# Side-chain choices in a minibinder for a YcaO domain-containing protein

The target is a YcaO domain-containing protein from Thermomonosporaceae, possibly a single domain of it.

Target sequence: MRHLDLLAVALKARGWRYVRLYGSGEFAVPVPLLWVYASGVTDDAGALVSVLATSGGAWGYHDARWGRYGFLAPCGDAKAAAERVDRFLKQRLFPGTW

Starting binder sequence: MSLEAIRKLAKFALRVVSEVKKAAKSPEKEKYLDELRVILLIAVNVLETAKNWYEAAIDSFKDKELMKEVEKLFKVAEKLAKEAKKALN

Predicted complex (target, then binder):
């Protein structure tokens, strides 16, 4: 939960929108997930991010759809992680512009 | 990626899709169309994630009754998601 909060703040600073699927809210689930998306783009225009343990025992941000195969960035430096997630999303959403 | 966590994600997706489908049939649908589409997309992605987690770990699960419940949840949620998508178009 704390790792996802830090990432969400860092991604918002880069212009992404998010929905937290954890905590006490209308969309809260028992498994912490963060939906990250771009304003005005609706078709497959986001990613669901989770925090999973890596093979080395540290925590990492993952594209949740792929579980352990979806590694995006290590936890611990949310600004660096947001940079990697930003690049991942831009390549997926706007492949001809980067 | 416990089977219980997967069940909870599937139930969440089913609940949200059911609510989107109801809202899509209301007279206020056009006022909230963009919000309903975003919420549906979130639910569909949560459902797909739960299905992928289930398939990746299916050989490790022992509770056959819970597995049947989860598979039924997937099927029902997928059907309702298709209906909700049509209703929002």
């Amino acid at each position: 939960m704390r790792h996802l909060d830090l990432l969400a703040v860092a991604l918002k600073a880069r212009g992404w929108r998010y929905v937290r699927l954890y905590g006490s809210g209308e969309f809260a689930v028992p498994v912490p997930l963060l939906w990250v998306y771009a304003s005005g783009v609706t078709d497959d225009a986001g990613a669901l991010v989770s925090v999973l343990a890596t093979s080395g025992g540290a925590w990492g941000y993952h594209d949740a759809r792929w579980g352990r195969y979806g590694f995006l960035a290590p936890c611990g430096d949310a600004k660096a992680a947001a940079e990697r997630v930003d690049r991942f999303l831009k390549q997926r959403l706007f492949p001809g512009t980067w | 990626m416990s089977l219980e966590a997967i069940r909870k994600l599937a139930k969440f997706a089913l609940r949200v899709v059911s609510e989107v489908k109801k809202a899509a049939k209301s007279p206020e649908k056009e006022k909230y169309l963009d919000e309903l589409r975003v919420i549906l997309l979130i639910a569909v992605n949560v459902l797909e994630t739960a299905k992928n987690w289930y398939e990746a770990a299916i050989d490790s699960f022992k509770d056959k009754e819970l597995m049947k419940e989860v598979e039924k949840l997937f099927k029902v949620a997928e059907k309702l998601a298709k209906e909700a998508k049509k209703a929002l178009n």

None of these binders has been made or assayed, so every structure and every effect on binding is a prediction.

## Helix 1 and the target loop around P30

The first step, L9Y on binder helix 1, is predicted to impair binding. Leucine rests against target V29, whereas the tyrosine variant cannot be placed reliably on the target. The larger ring may not fit beside this loop. The starting sequence remains the working design.

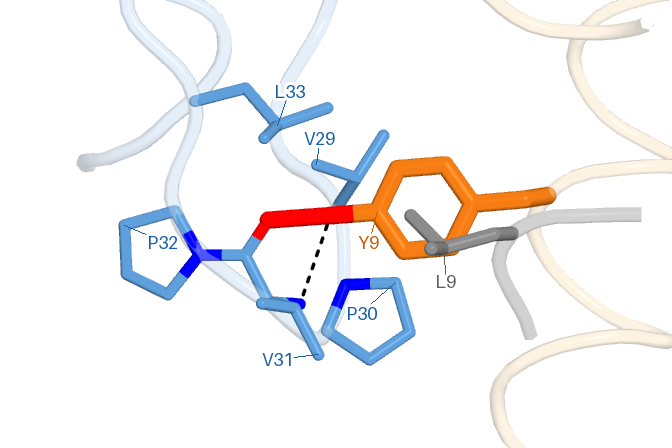
L9Y beside target V29, P30 and L33, with the old side chain gray, the new one orange and target residues blue. Only one of the repeated predictions is pictured each time, with dashes for its possible hydrogen bonds; a bond that most other predictions lack is treated as absent in the text.

Next door, K8Y also scores below the working design. The lysine lies against target P30, probably through its flexible hydrocarbon stem. With tyrosine the modelled complex is uncertain, so the contacts cannot show what goes amiss.

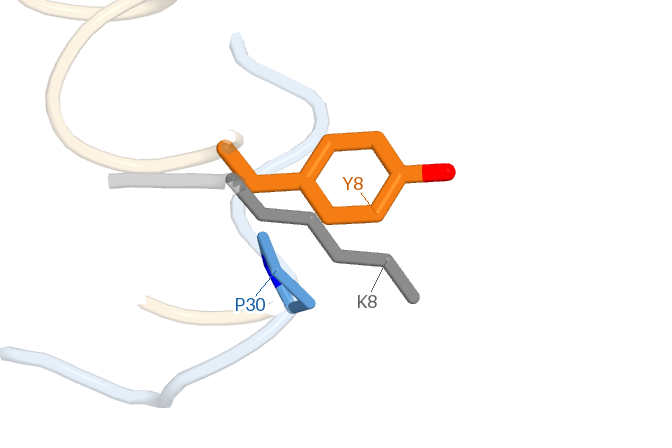
K8Y next to target P30.

For A5V, the predicted effect is positive. Alanine only grazes target V31, while valine packs against it. The added methyl groups plausibly close a gap between two nonpolar surfaces. A5V joins the working design.

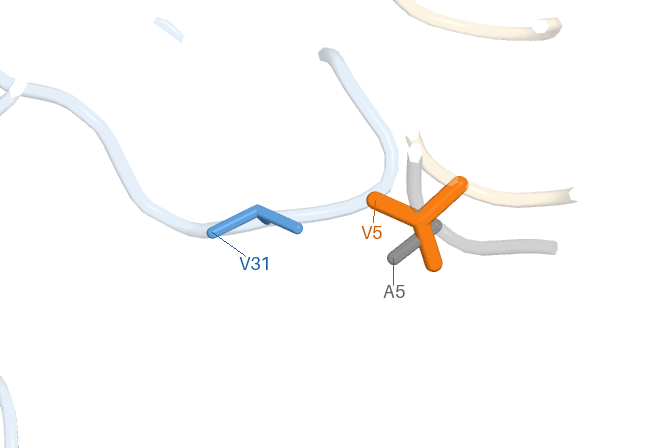
A5V next to target V31.

## Helix 2 along target W35, A64 and R65

W53Y, on binder helix 2, scores far below the working design. Tryptophan both leans on target V31 and forms a hydrogen bond to the backbone of target A64; with tyrosine, no dependable binding mode emerges. The smaller ring, with its donor in a different place, probably cannot serve both roles.

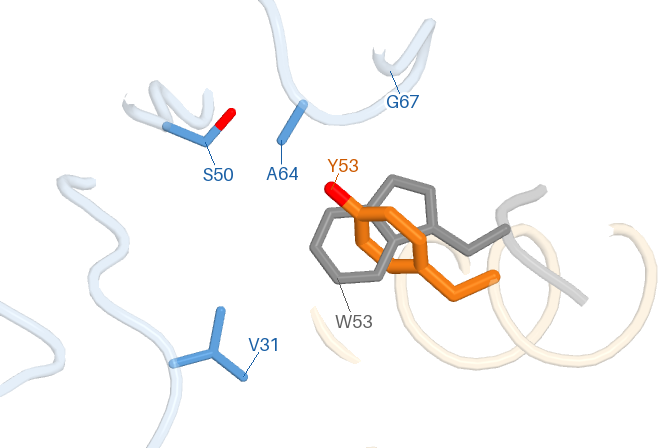
W53Y among target V31, S50, A64 and G67.

With N45G, predicted binding is reduced. Asparagine sits against target W35 and L48, but glycine keeps only a faint touch on L48, and binder V46 loses its own contact with that leucine. Removing the side chain seems to loosen the local packing, and glycine may also destabilize the helix.

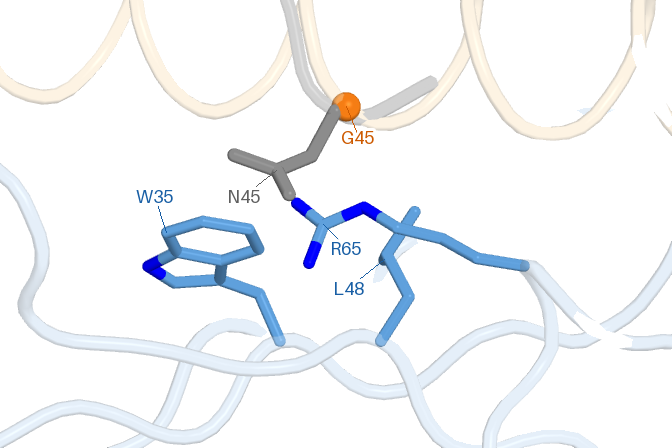
N45G near target W35, L48 and R65.

The predicted effect of N52S is negative. Serine preserves the hydrogen bond that asparagine makes to the backbone of target R65, so that bond does not explain the result. Farther away, binder V46 again parts from target L48, suggesting that the shorter side chain changes how the helix sits.

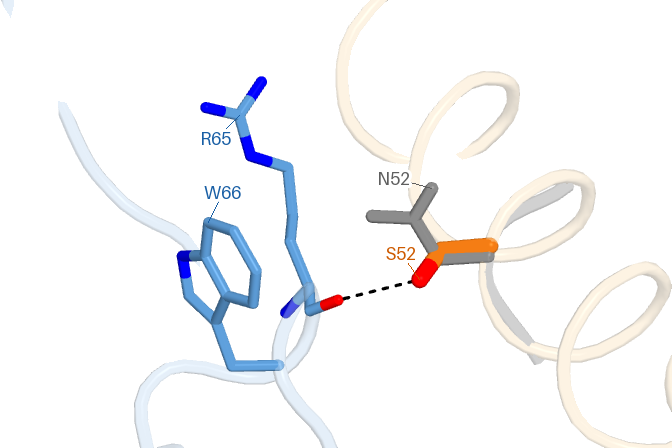
N52S beside target R65 and W66.

N45T is predicted to impair binding severely. The packing of asparagine on target W35 and L48 gives way to an uncertain placement of the binder. Threonine is similar in size but branches next to the backbone, which may suit neither the helix nor this surface.

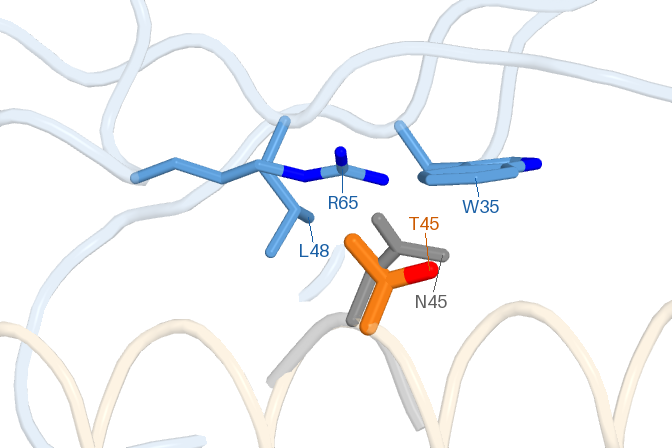
N45T near target W35, L48 and R65.

The next mutation, I42L, scores below the working design. Isoleucine reaches target V19, L21 and W35, and leucine keeps only W35. Binder V38 picks up target W35 and binder L41 picks up target A45, while binder N45 loses W35. Since the two isomers are similarly hydrophobic, shape appears to matter here, and the new contacts do not seem to compensate.

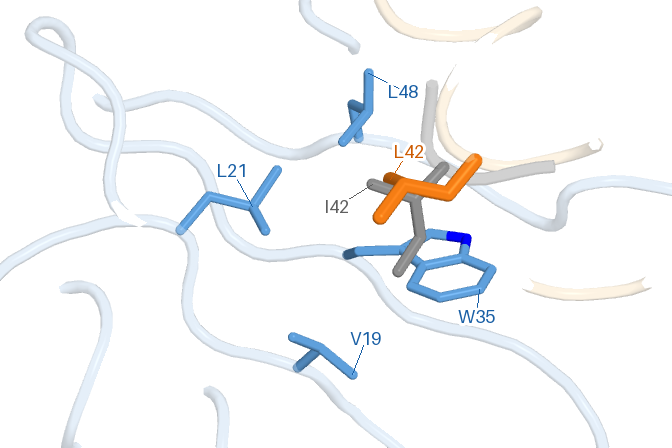
I42L among target V19, L21, W35 and L48.

## Helix 1 against target F27 and V29

Predicted binding is reduced by F12D. The phenyl ring lies against target F27 and V29, whereas aspartate merely brushes target A28, V29 and P30. Binder I39, A43 and W53 gain packing on target E26, F27 and A64, respectively, but that apparently cannot offset replacing a ring with a charge beside nonpolar residues.

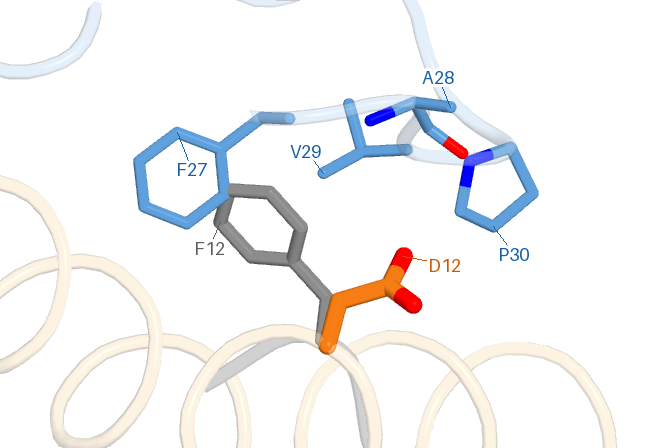
F12D along target F27, A28, V29 and P30.

L9V has a negative predicted effect. The side chain's contact moves from target V29 to P30, and binder N45 comes away from target L48. Together with L9Y, this suggests that leucine has a fit that neither a shorter nor a bulkier residue reproduces.

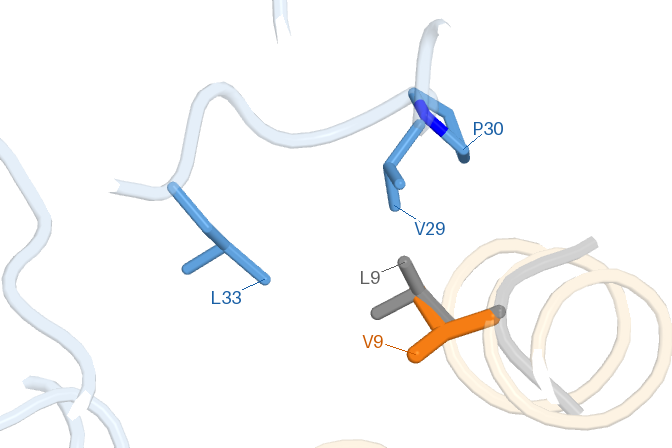
L9V beside target V29, P30 and L33.

## Helix 2 around target L48 and A64

With V46Y, predicted binding is sharply reduced. Valine nestles against L48 on a target strand, and the tyrosine variant has no well-defined position on the target. There is probably too little room for a ring between the helix and the strand.

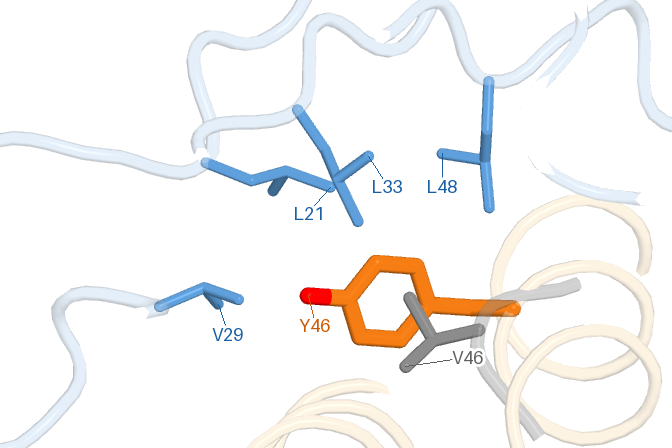
V46Y among target L21, V29, L33 and L48.

The predicted effect of W53R is strongly negative. No trustworthy arrangement replaces tryptophan's contacts with target V31 and A64. Arginine can donate hydrogen bonds, as tyrosine can, so both results point to a need for the broad indole ring and its particular geometry.

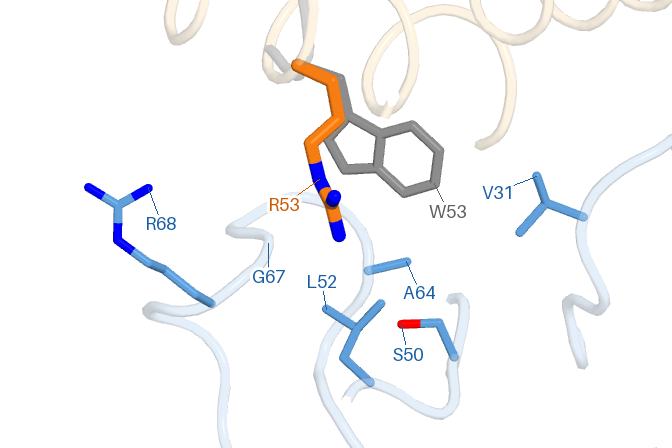
W53R overlaid on the earlier design's pose, near target V31, A64 and R68.

N45W scores far below the working design. Asparagine fits against target W35 and L48, while tryptophan leaves the modelled complex unresolved, perhaps through crowding. Glycine, threonine and tryptophan together suggest narrow limits on both size and shape at this position.

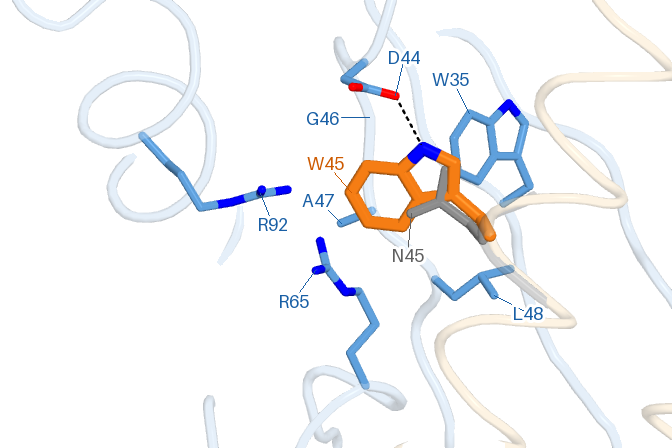
N45W near target W35, D44, L48 and R65.

## Helix 2 between target F27 and W35

I39K is predicted to improve binding. Lysine keeps the contact that isoleucine makes with target F27, and elsewhere a salt bridge appears between binder E48 and target R65. The lysine stem can cover an aromatic ring, and its charge may complement nearby target E26, although no salt bridge to E26 is seen. The working design now carries A5V+I39K.

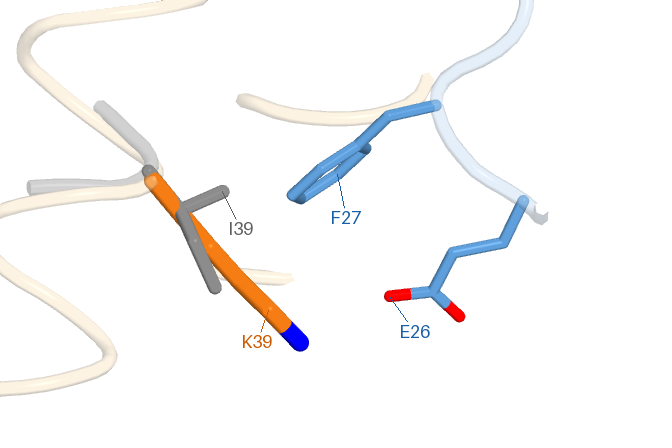
I39K beside target E26 and F27.

For I42E, predicted binding is greatly reduced. In the working design, isoleucine touches target V19, L21, F27 and W35; the glutamate variant finds no convincing fit. Burying a carboxylate in this hydrophobic patch would likely cost it its water without supplying a countercharge.

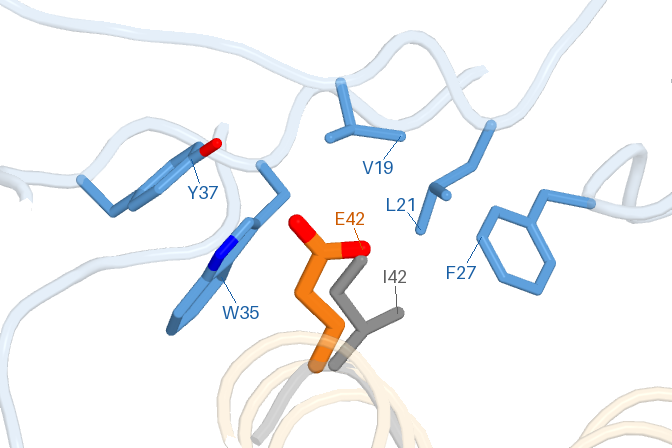
I42E overlaid on the earlier design's pose, among target V19, L21, F27 and W35.

At the same position, I42Y has a strongly negative predicted effect. Isoleucine's packing on target V19, L21, F27 and W35 has no reliable counterpart with tyrosine. Despite the aromatic neighbours, a long, rigid side chain with a polar tip seems a poor match.

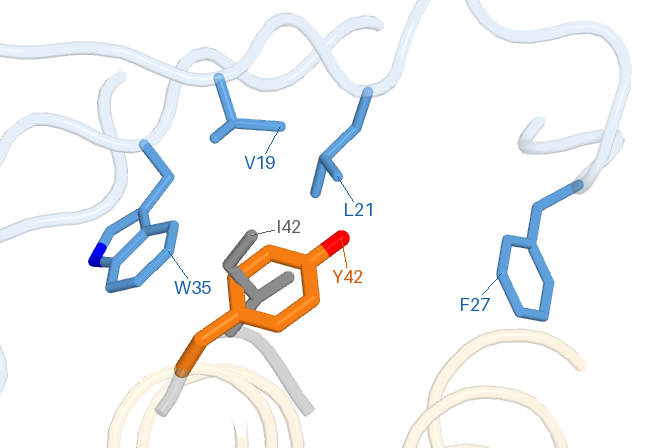
I42Y among target V19, L21, F27 and W35.

L41N scores above the working design. Leucine contacts target W35 and D43, while asparagine keeps only W35, and the salt bridge from binder E48 to target R65 disappears. These losses do not explain the gain, though a small amide may sit more comfortably than leucine beside the target's acidic loop. L41N is carried forward.

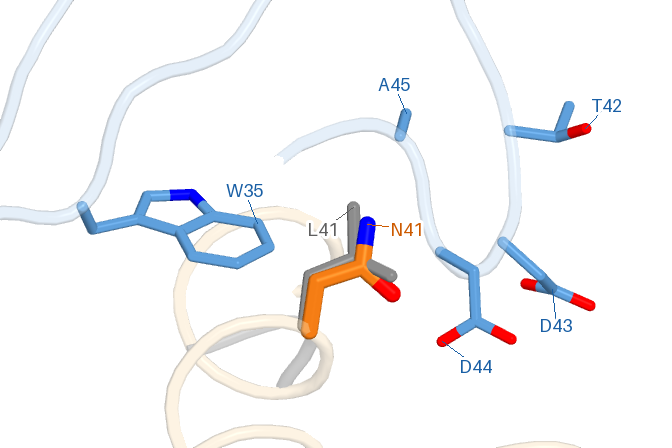
L41N near target W35, T42, D43 and D44.

Applied to this updated working design, I42E is again predicted to impair binding severely. Isoleucine still lies against target V19, L21, F27 and W35, and glutamate again leaves the binder's placement in doubt. A more polar neighbour at binder position 41 does not appear to make the patch more tolerant of charge.

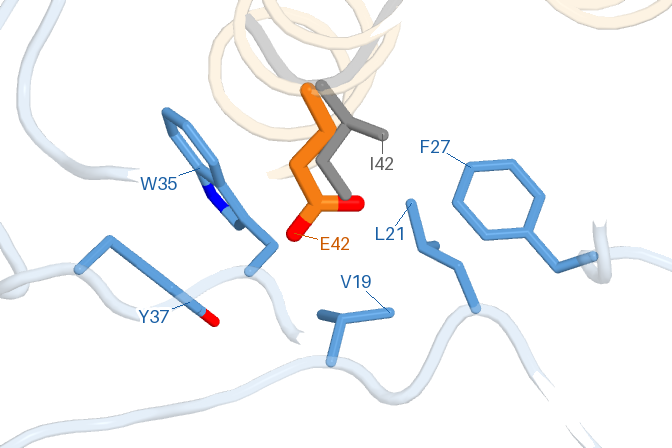
I42E overlaid on the pose of the design carrying L41N, among target V19, L21, F27 and W35.

## The whole interface

The best design of the series is A5V+I39K+L41N, which scores far above the start and has a confidently predicted interface.

Final binder sequence: MSLEVIRKLAKFALRVVSEVKKAAKSPEKEKYLDELRVKLNIAVNVLETAKNWYEAAIDSFKDKELMKEVEKLFKVAEKLAKEAKKALN

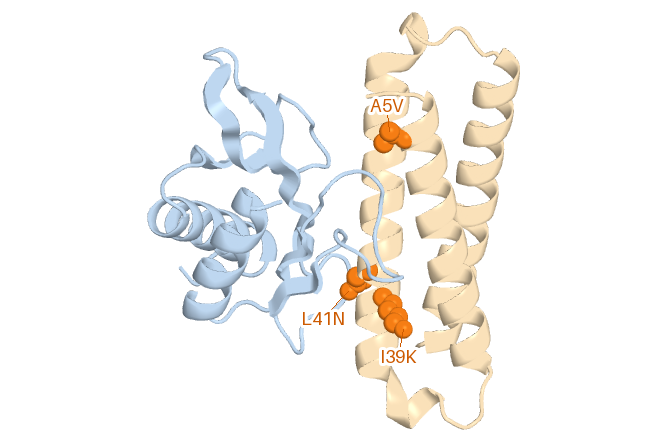
The final complex, with the target pale blue, the binder pale orange and the side chains of A5V+I39K+L41N as orange spheres.

The predictions favor closely fitted side chains on binder helix 2: isoleucine at 42 for the patch of target V19, L21, F27 and W35, asparagine at 45 against target W35 and L48, and a compact valine at 46 against target L48. They also favor tryptophan at 53, which combines packing on target V31 with a hydrogen bond to the A64 backbone, and asparagine over serine at 52 for the backbone of target R65.

On helix 1, they favor binder V5, K8, L9 and F12, which lay nonpolar surface along the target loop from F27 to V31. Polar residues are preferred at binder positions 39 and 41, where lysine and asparagine keep their aromatic partners while lying near acidic target residues. The final model also has binder R15 hydrogen-bonded to the backbone of target E26 and binder K85 paired with target D43, though no step tests either.

The changes to avoid most, by these predictions, are large rings at binder positions 42, 45 and 46, glutamate at 42, threonine at 45, and tyrosine or arginine at 53. Even conservative mutations such as I42L and L9V reduce predicted binding, so this target appears to select for side-chain shape as well as hydrophobicity.